# Substitutions in an antibody against a Methanohalophilus cell surface protein

The target is a cell surface protein from Methanohalophilus, or possibly one domain of it.

Target sequence: MADTLTVDGSQGADYRSMQQAVNNATSGDTILVYPGNYTESVYINKKLTIISKSGNPADTIVNAAIISDRHHIETDDVFNVNADGVVISGFTSFFHSKSH

Starting antibody Fv, numbered sequentially along each chain: VH: EVQLVQSGAEVKKPGSSVKVSCKASGGTFRDYAYSWVRQAPGQGLEWMGGIIPLIDMINYAQKFQGRVTITADESTSTAYMELSSLRSEDTAVYYCARESINTPKGLDSWGQGTLVTVSS VL: NFMLTQPHSVSESPGKTVTISCTRSSGSISDYNVYWYQQRPGSAPTTVIYRNTNRPSGVPDRFSGSIDSSSNSASLTISGLKTEDEADYYCQSSDADTKEAVFGGGTKLTVL

Modelled complex:
Amino acid sequence: MADTLTVDGSQGADYRSMQQAVNNATSGDTILVYPGNYTESVYINKKLTIISKSGNPADTIVNAAIISDRHHIETDDVFNVNADGVVISGFTSFFHSKSH
Amino acid sequence: EVQLVQSGAEVKKPGSSVKVSCKASGGTFRDYAYSWVRQAPGQGLEWMGGIIPLIDMINYAQKFQGRVTITADESTSTAYMELSSLRSEDTAVYYCARESINTPKGLDSWGQGTLVTVSS
Amino acid sequence: NFMLTQPHSVSESPGKTVTISCTRSSGSISDYNVYWYQQRPGSAPTTVIYRNTNRPSGVPDRFSGSIDSSSNSASLTISGLKTEDEADYYCQSSDADTKEAVFGGGTKLTVL
């Protein structure tokens, strides 16, 4: 049976970051993200539904992480999709997710 | 085993500041969320704030907003809590505690506590 | 913010069962995970229940957690009470808007 995993910066949810929820999810799971301002890039390699709890993108904001190396600093994509059947909905983000 | 080692007890005058350190070992520093919880003599637990280095998030309890600053130094695996404008009611044991963000089970690792005494 | 209200003290005889309540003043108890901590005198707290109902490794199965949405409360139940269970117990939950962790006022358990 598919599970629902919750994400929030507080201890009120199962995980503190979307990537940790993705890492612990099983294909077909739902990741439910509580309102907040998240700074992370999310790499998705399995079939998941990732949705905001409120359904209101104005309260659930995701900013791409800054990728730095010893030569330059740049930003990553917010959602990096490398699996079929991924659903992402209800977020305000600076970058589009990709699907394979 | 003990994974969080805090700095030693301090005696402070009213109006001054205190900075308590919490050196973490065991695991990767960014794999944890760190909280500061205090307990006045004979009283209950009071959450002051926390830091989640992985997502650059710092949260403070409303009661301490403006007086508390929580920071982390990944290069030394150390979290810090600084409380300013100290008053006698700030006399307490200050704990750091952490939770794995990979397999969260609540605040399951606690430092030994740091007694801060504020006296005139 | 919200409050978590616990009884100040509870007591019961060895071998019996005690339940410690934790009532949330606003917002739904069901929307945010509840944690329970045990604190013996002179020691830092230890987790006995996480995410409402789960026991960390090493915590006896006579410790259980539950949620009651109708009363907006969480409960810690300790069956087969032992004198070693005598401690202070704190519930904890969170505020999604402020991201604050909030502890209940604590309950002193006495095992007679």

All structures and outcomes here are computed rather than measured, with each effect drawn from a comparison of predicted interfaces.

## Heavy-chain P104D, light-chain N33D

The starting antibody serves as the reference. Heavy-chain Pro104 rests against target Tyr15, while light-chain Asn33 hydrogen-bonds to target Asp14 and the Gly12 and Ala13 backbone. What do two aspartates do?

The predicted loss is large, and no reliable pose emerges. One plausible cause is repulsion between the added negative charge and target Asp14.

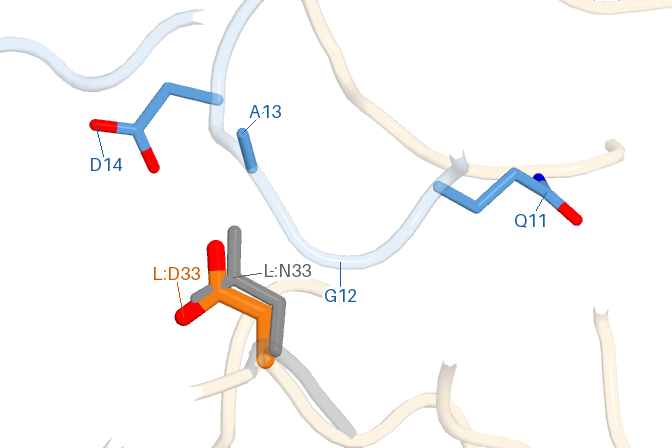
Light-chain N33D is overlaid on the reference, with the old side chain gray, the new one orange and target Gln11 to Asp14 blue. In every panel, a dashed line is a polar contact in that particular model; only those that persist from model to model count as bonds in the text.

## Heavy-chain E99K and I101V, light-chain N33I and K99T

Heavy-chain Glu99 and light-chain Lys99 form salt bridges with target Arg16 and Asp8, respectively. Heavy-chain Ile101 touches target Arg16 and Gln20, and light-chain Asn33 bonds to the target's Gly12 loop. How does replacing all four fare?

This design scores far below the reference, with its placement uncertain. Losing both charge pairs probably contributes, though no substitution is isolated.

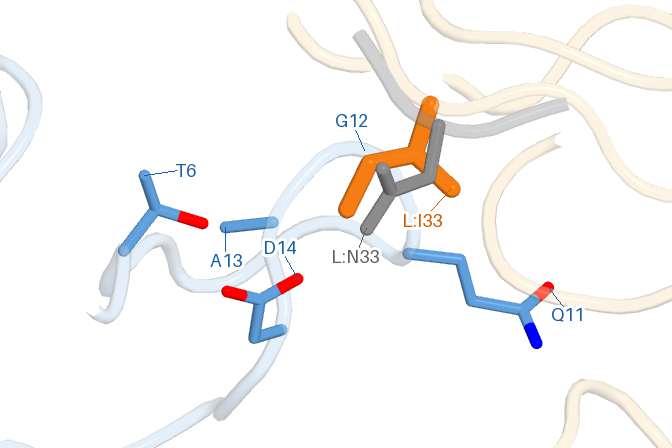
Light-chain N33I is overlaid near target Gly12, Ala13 and Asp14.

## Heavy-chain N59H and N102Y

Heavy-chain Asn59 grazes target Gly9, and heavy-chain Asn102 hydrogen-bonds to target Gln20 and Asn24. Do aromatic rings suit these positions?

Together they are predicted to destabilize the complex severely. The new contacts cannot be trusted, but either ring may be too bulky to replace a compact amide.

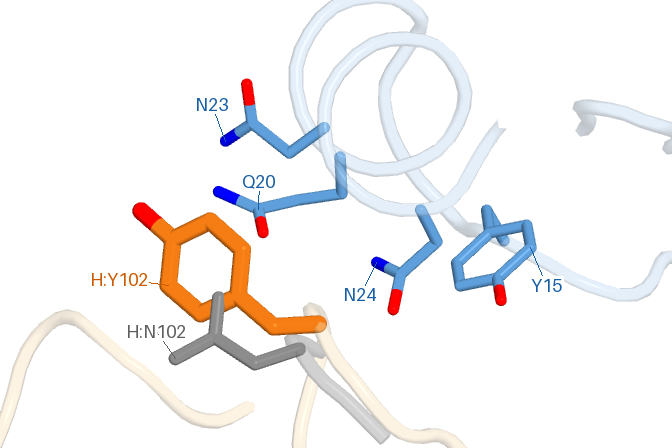
Heavy-chain N102Y is overlaid near target Gln20 and Asn24.

## Heavy-chain L107A, light-chain N33Q, R51H and S94T

Heavy-chain Leu107 contacts target Gln11. Light-chain Asn33 and Ser94 bond to the target Gly12 backbone, and light-chain Arg51 lies against target Asp14. What follows from resizing all four?

The predicted effect is strongly negative, leaving no dependable pose. Glutamine keeps the amide, but its extra carbon may misalign the hydrogen bonds. The other substitutions could also be responsible.

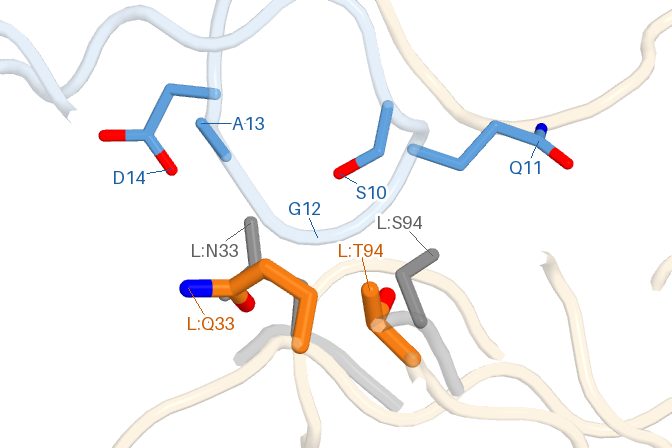
Light-chain N33Q and S94T are overlaid near target Ser10 to Asp14.

## Heavy-chain P53L, light-chain S94A

Heavy-chain Pro53 has no lasting target contact, while light-chain Ser94 hydrogen-bonds to the target Gly12 backbone. What happens without the proline ring and the hydroxyl?

A predicted gain makes this design the reference. Light-chain Ala94 settles against target Gln11, and heavy-chain Leu53 stays out of steady contact. Elsewhere, heavy-chain Ile55 reaches target Ser17, and light-chain Asp31 forms a salt bridge with target Lys53. Either substitution may let the loops seat better.

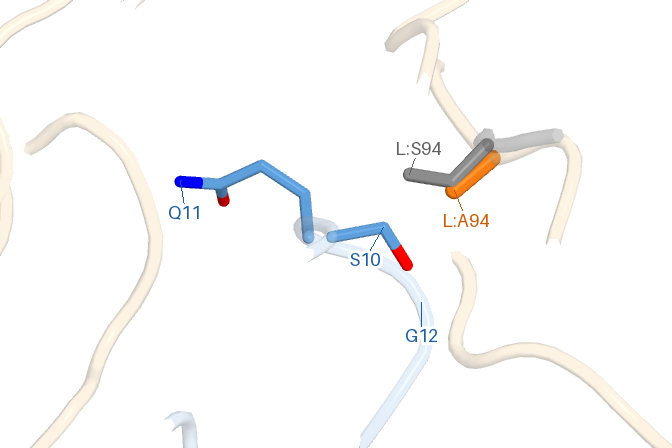
Light-chain S94A is shown with target Ser10, Gln11 and Gly12.

## Light-chain R51N and A94L

Light-chain Arg51 and Ala94 touch target Asp14 and Gln11, respectively. How does shortening the first and enlarging the second compare?

The pair is expected to hurt badly, and the antibody has no clear placement. Asparagine removes a positive charge beside an acid, and leucine may crowd the target loop.

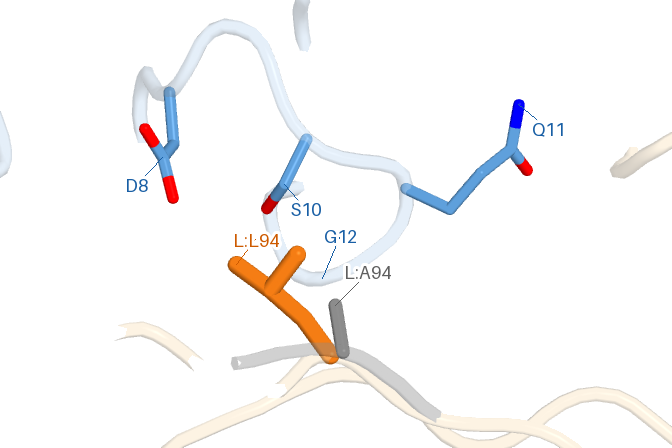
Light-chain A94L is overlaid near target Ser10, Gln11 and Gly12.

## Light-chain N33Y and R51Q

Light-chain Asn33 and Arg51 both meet target Asp14, and the asparagine also bonds to the neighboring backbone. Can tyrosine and glutamine fill these roles?

The design falls far below the reference, without a trustworthy pose. Tyrosine probably cannot reproduce the short amide's bonds, and glutamine lacks arginine's charge.

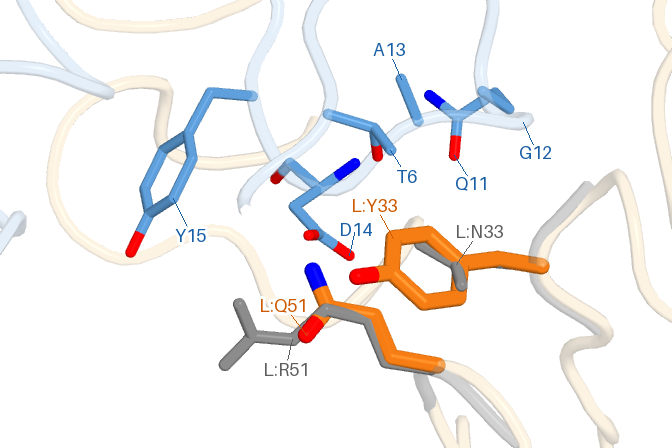
Light-chain N33Y and R51Q are overlaid near target Gln11 to Tyr15.

## Heavy-chain E99R, light-chain N33V

Heavy-chain Glu99 bonds to target Gln11 and pairs with target Arg16, while light-chain Asn33 holds target Gly12 to Asp14. What do arginine and valine bring?

They bring a large predicted loss and an unresolved pose. The new arginine likely repels target Arg16, and valine's side chain cannot hydrogen-bond.

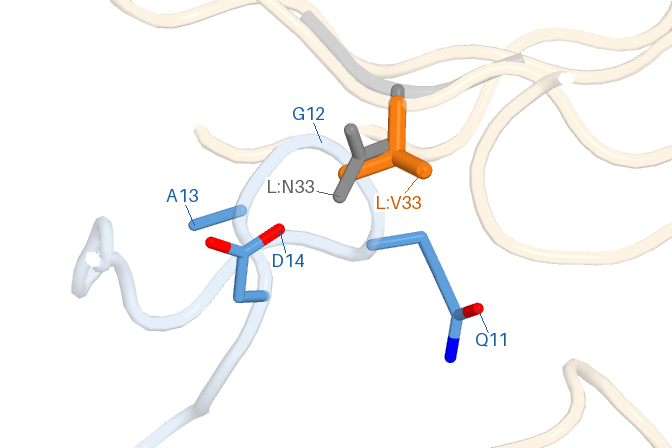
Light-chain N33V is overlaid near target Gln11 to Asp14.

## Heavy-chain M57Y, light-chain A96G

Heavy-chain Met57 covers target Gly9, and light-chain Ala96 brushes target Asp8 and Tyr34. Does adding a ring and removing a methyl group matter?

The predicted effect is about neutral, so the reference stays. Heavy-chain Tyr57 still covers target Gly9, suggesting that either side chain serves. Light-chain Gly96 makes no lasting contact, and heavy-chain Ile52 and Ile55 release target Gly9 and Ser17, respectively.

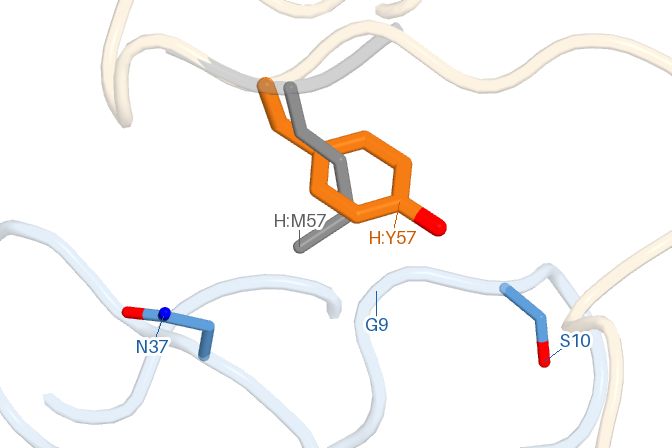
Heavy-chain M57Y is shown with target Gly9, Ser10 and Asn37.

## Light-chain Y35H and A94H

Light-chain Tyr35 and Ala94 both lie against target Gln11, and the tyrosine bonds to that residue's backbone and to target Arg16. How do two histidines fare?

They are predicted to destabilize the complex greatly, and no pose is reliable. Like leucine, histidine may be too large for light-chain position 94.

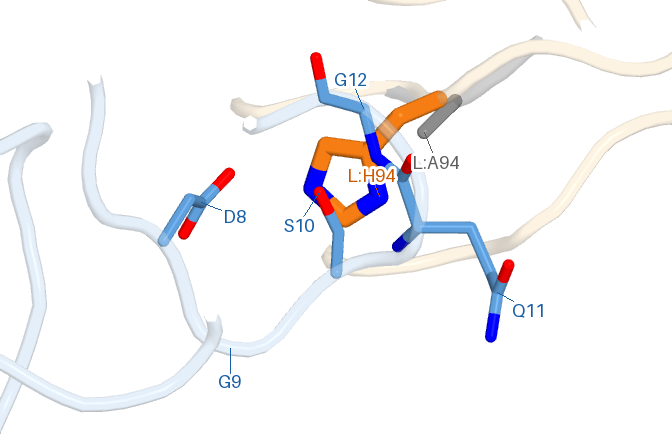
Light-chain A94H is overlaid near target Asp8 to Gly12.

## Heavy-chain E99L and I101L, light-chain Y32N and Y35N

Heavy-chain Glu99 and light-chain Tyr35 each engage target Gln11 and Arg16. Heavy-chain Ile101 skims target Tyr15 and Gln20, and light-chain Tyr32 leans on target Tyr34. What comes of two leucines and two asparagines?

This combination scores far below the reference, with no credible placement. Losing the salt bridge to target Arg16 or the cover over target Tyr34 could explain it.

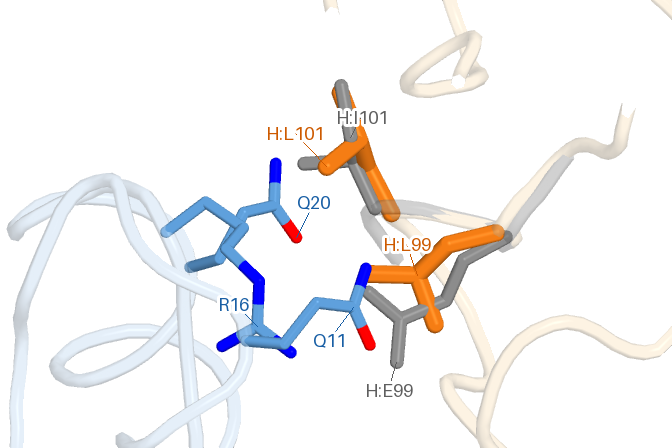
Heavy-chain I101L and E99L are overlaid near target Gln11, Arg16 and Gln20.

## Heavy-chain I101L, light-chain Y35N

Heavy-chain Ile101 again starts out skimming target Tyr15 and Gln20, with light-chain Tyr35 bonded to target Gln11 and Arg16. What do these two substitutions do by themselves?

They are predicted to stabilize the complex, and both enter the reference. Heavy-chain Leu101 lies against target Arg16, while light-chain Asn35 hardly reaches target Gln11. Heavy-chain Ile55, Asp56 and Asn102 gain contacts with target Glu40, Thr39 and Asn24, respectively, although a hydrogen bond to target Gln20 and the salt bridge to target Lys53 disappear.

Better packing may outweigh the lost bonds. The comparison also implicates heavy-chain E99L, light-chain Y32N or both in the previous loss.

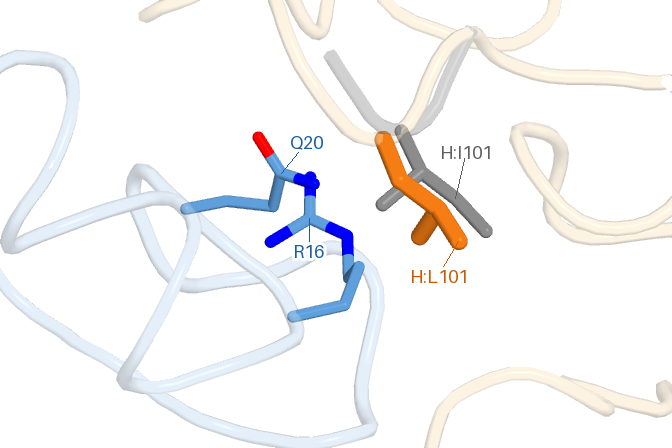
Heavy-chain I101L is shown with target Arg16 and Gln20.

## Heavy-chain N102Q, light-chain Y32F

Heavy-chain Asn102 touches target Gln20 and bonds to target Asn24, while light-chain Tyr32 meets target Tyr34. What do a longer amide and a missing hydroxyl change?

The design scores about level with the reference and is not kept. Both residues retain their packing, so the hydroxyl seems dispensable. Heavy-chain Gln102 keeps only the backbone bond to target Asn24, and heavy-chain Glu99 gains a bond to target Gln11.

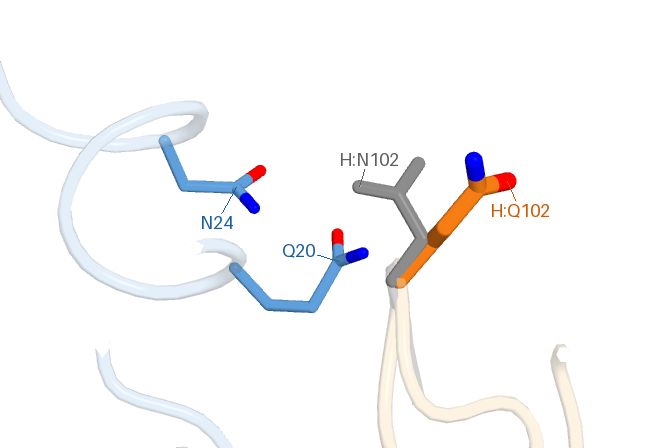
Heavy-chain N102Q is shown with target Gln20 and Asn24.

## Heavy-chain P104V and L107H

Heavy-chain Pro104 rests on target Tyr15, and heavy-chain Leu107 now only grazes target Gln11. How do valine and histidine compare?

The predicted effect is negative, so the reference stands. Heavy-chain Val104 touches target Asp14 and Tyr15, but heavy-chain His107 finds no steady partner. Among other shifts, heavy-chain Asn102 trades its packing on target Gln20 for a hydrogen bond and loses its backbone bond to target Asn24. The substitutions may disturb this antibody loop's shape.

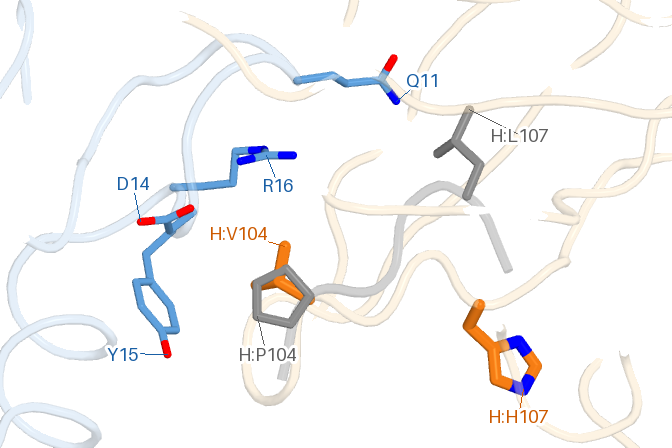
Heavy-chain P104V and L107H are shown with target Gln11, Asp14, Tyr15 and Arg16.

## Heavy-chain L101D and G106P, light-chain Y32L and D95E

Heavy-chain Leu101 contacts target Arg16, and light-chain Tyr32 contacts target Tyr34. Heavy-chain Gly106 and light-chain Asp95 just brush target Gln11 and Ser10, respectively. What does exchanging all four do?

The set is expected to help and becomes the reference. Heavy-chain Pro106 presses against target Gln11, and light-chain Leu32 spans target Gly12, Ala13 and Tyr34. Heavy-chain Asp101 has no steady contact, and light-chain Glu95 remains marginal.

Heavy-chain Leu54, Ile55 and Asn59 gain contacts with target Gln20, Tyr38 and Gly9, respectively, while heavy-chain Asn102 and Pro104 lose some. Proline may stiffen its loop and leucine may fit more closely, but neither effect is isolated.

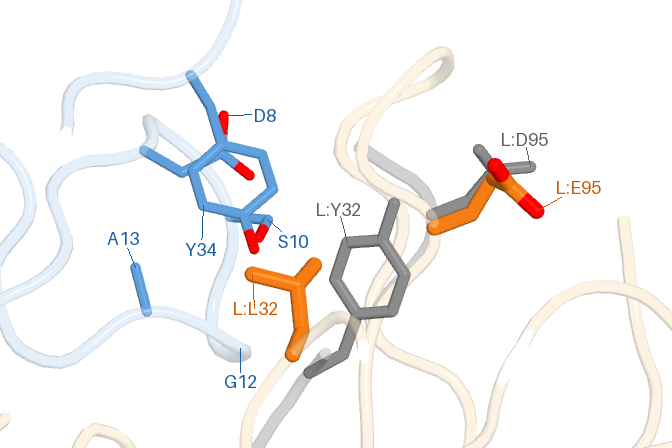
Light-chain Y32L and D95E are shown with target Ser10, Gly12, Ala13 and Tyr34.

## Heavy-chain S35G and N59D

Heavy-chain Ser35 lightly touches target Gln11, and heavy-chain Asn59 bonds to the target Gly9 backbone. What happens with glycine and aspartate?

A large predicted loss follows, with no reliable pose, and neither is kept. Aspartate cannot donate a hydrogen bond as asparagine does, which may matter here, and glycine may loosen the antibody's backbone.

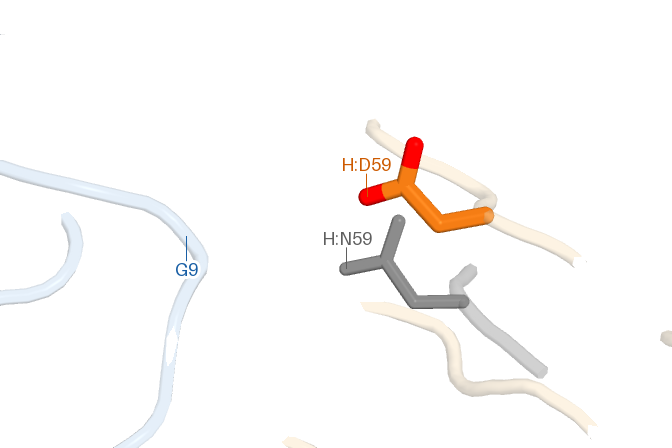
Heavy-chain N59D is overlaid near target Gly9.

## The substitutions carried forward

The best design carries heavy-chain P53L, I101D and G106P with light-chain Y32L, Y35N, S94A and D95E. It scores far above the start, with a confidently predicted interface.

Final sequence: VH: EVQLVQSGAEVKKPGSSVKVSCKASGGTFRDYAYSWVRQAPGQGLEWMGGIILLIDMINYAQKFQGRVTITADESTSTAYMELSSLRSEDTAVYYCARESDNTPKPLDSWGQGTLVTVSS VL: NFMLTQPHSVSESPGKTVTISCTRSSGSISDLNVNWYQQRPGSAPTTVIYRNTNRPSGVPDRFSGSIDSSSNSASLTISGLKTEDEADYYCQSAEADTKEAVFGGGTKLTVL

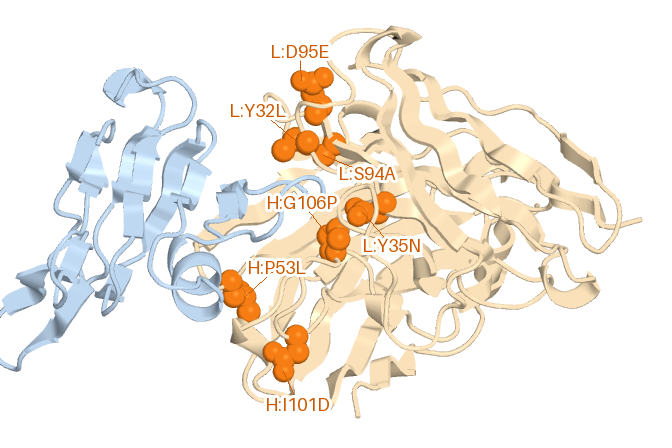
The whole final complex shows the target in pale blue, the antibody in pale orange and the side chains that differ from the start as orange spheres.

## What this target wants from a binder

The predictions favor a close fit around the target loop from Gly9 to Arg16, flanked by complementary charges. Heavy-chain Glu99 pairs with target Arg16, light-chain Lys99 with target Asp8, light-chain Arg51 with target Asp3 and Asp14, and light-chain Asp31 with target Lys53. Short amides at light-chain 33 and heavy-chain 59 bond to the loop's backbone.

For packing, they favor nonpolar side chains at heavy-chain 52, 54 and 55, heavy-chain Pro106 and Leu107 against target Gln11, light-chain Leu32 against target Tyr34, and a small residue at light-chain 94. Heavy-chain 57 and 101 appear more tolerant.

The predictions disfavor designs that replace light-chain Asn33, light-chain Arg51 or heavy-chain Glu99, alter heavy-chain Asn59, or add bulk at light-chain 94. Because those substitutions always come with others, each warning is an inference from a recurring pattern.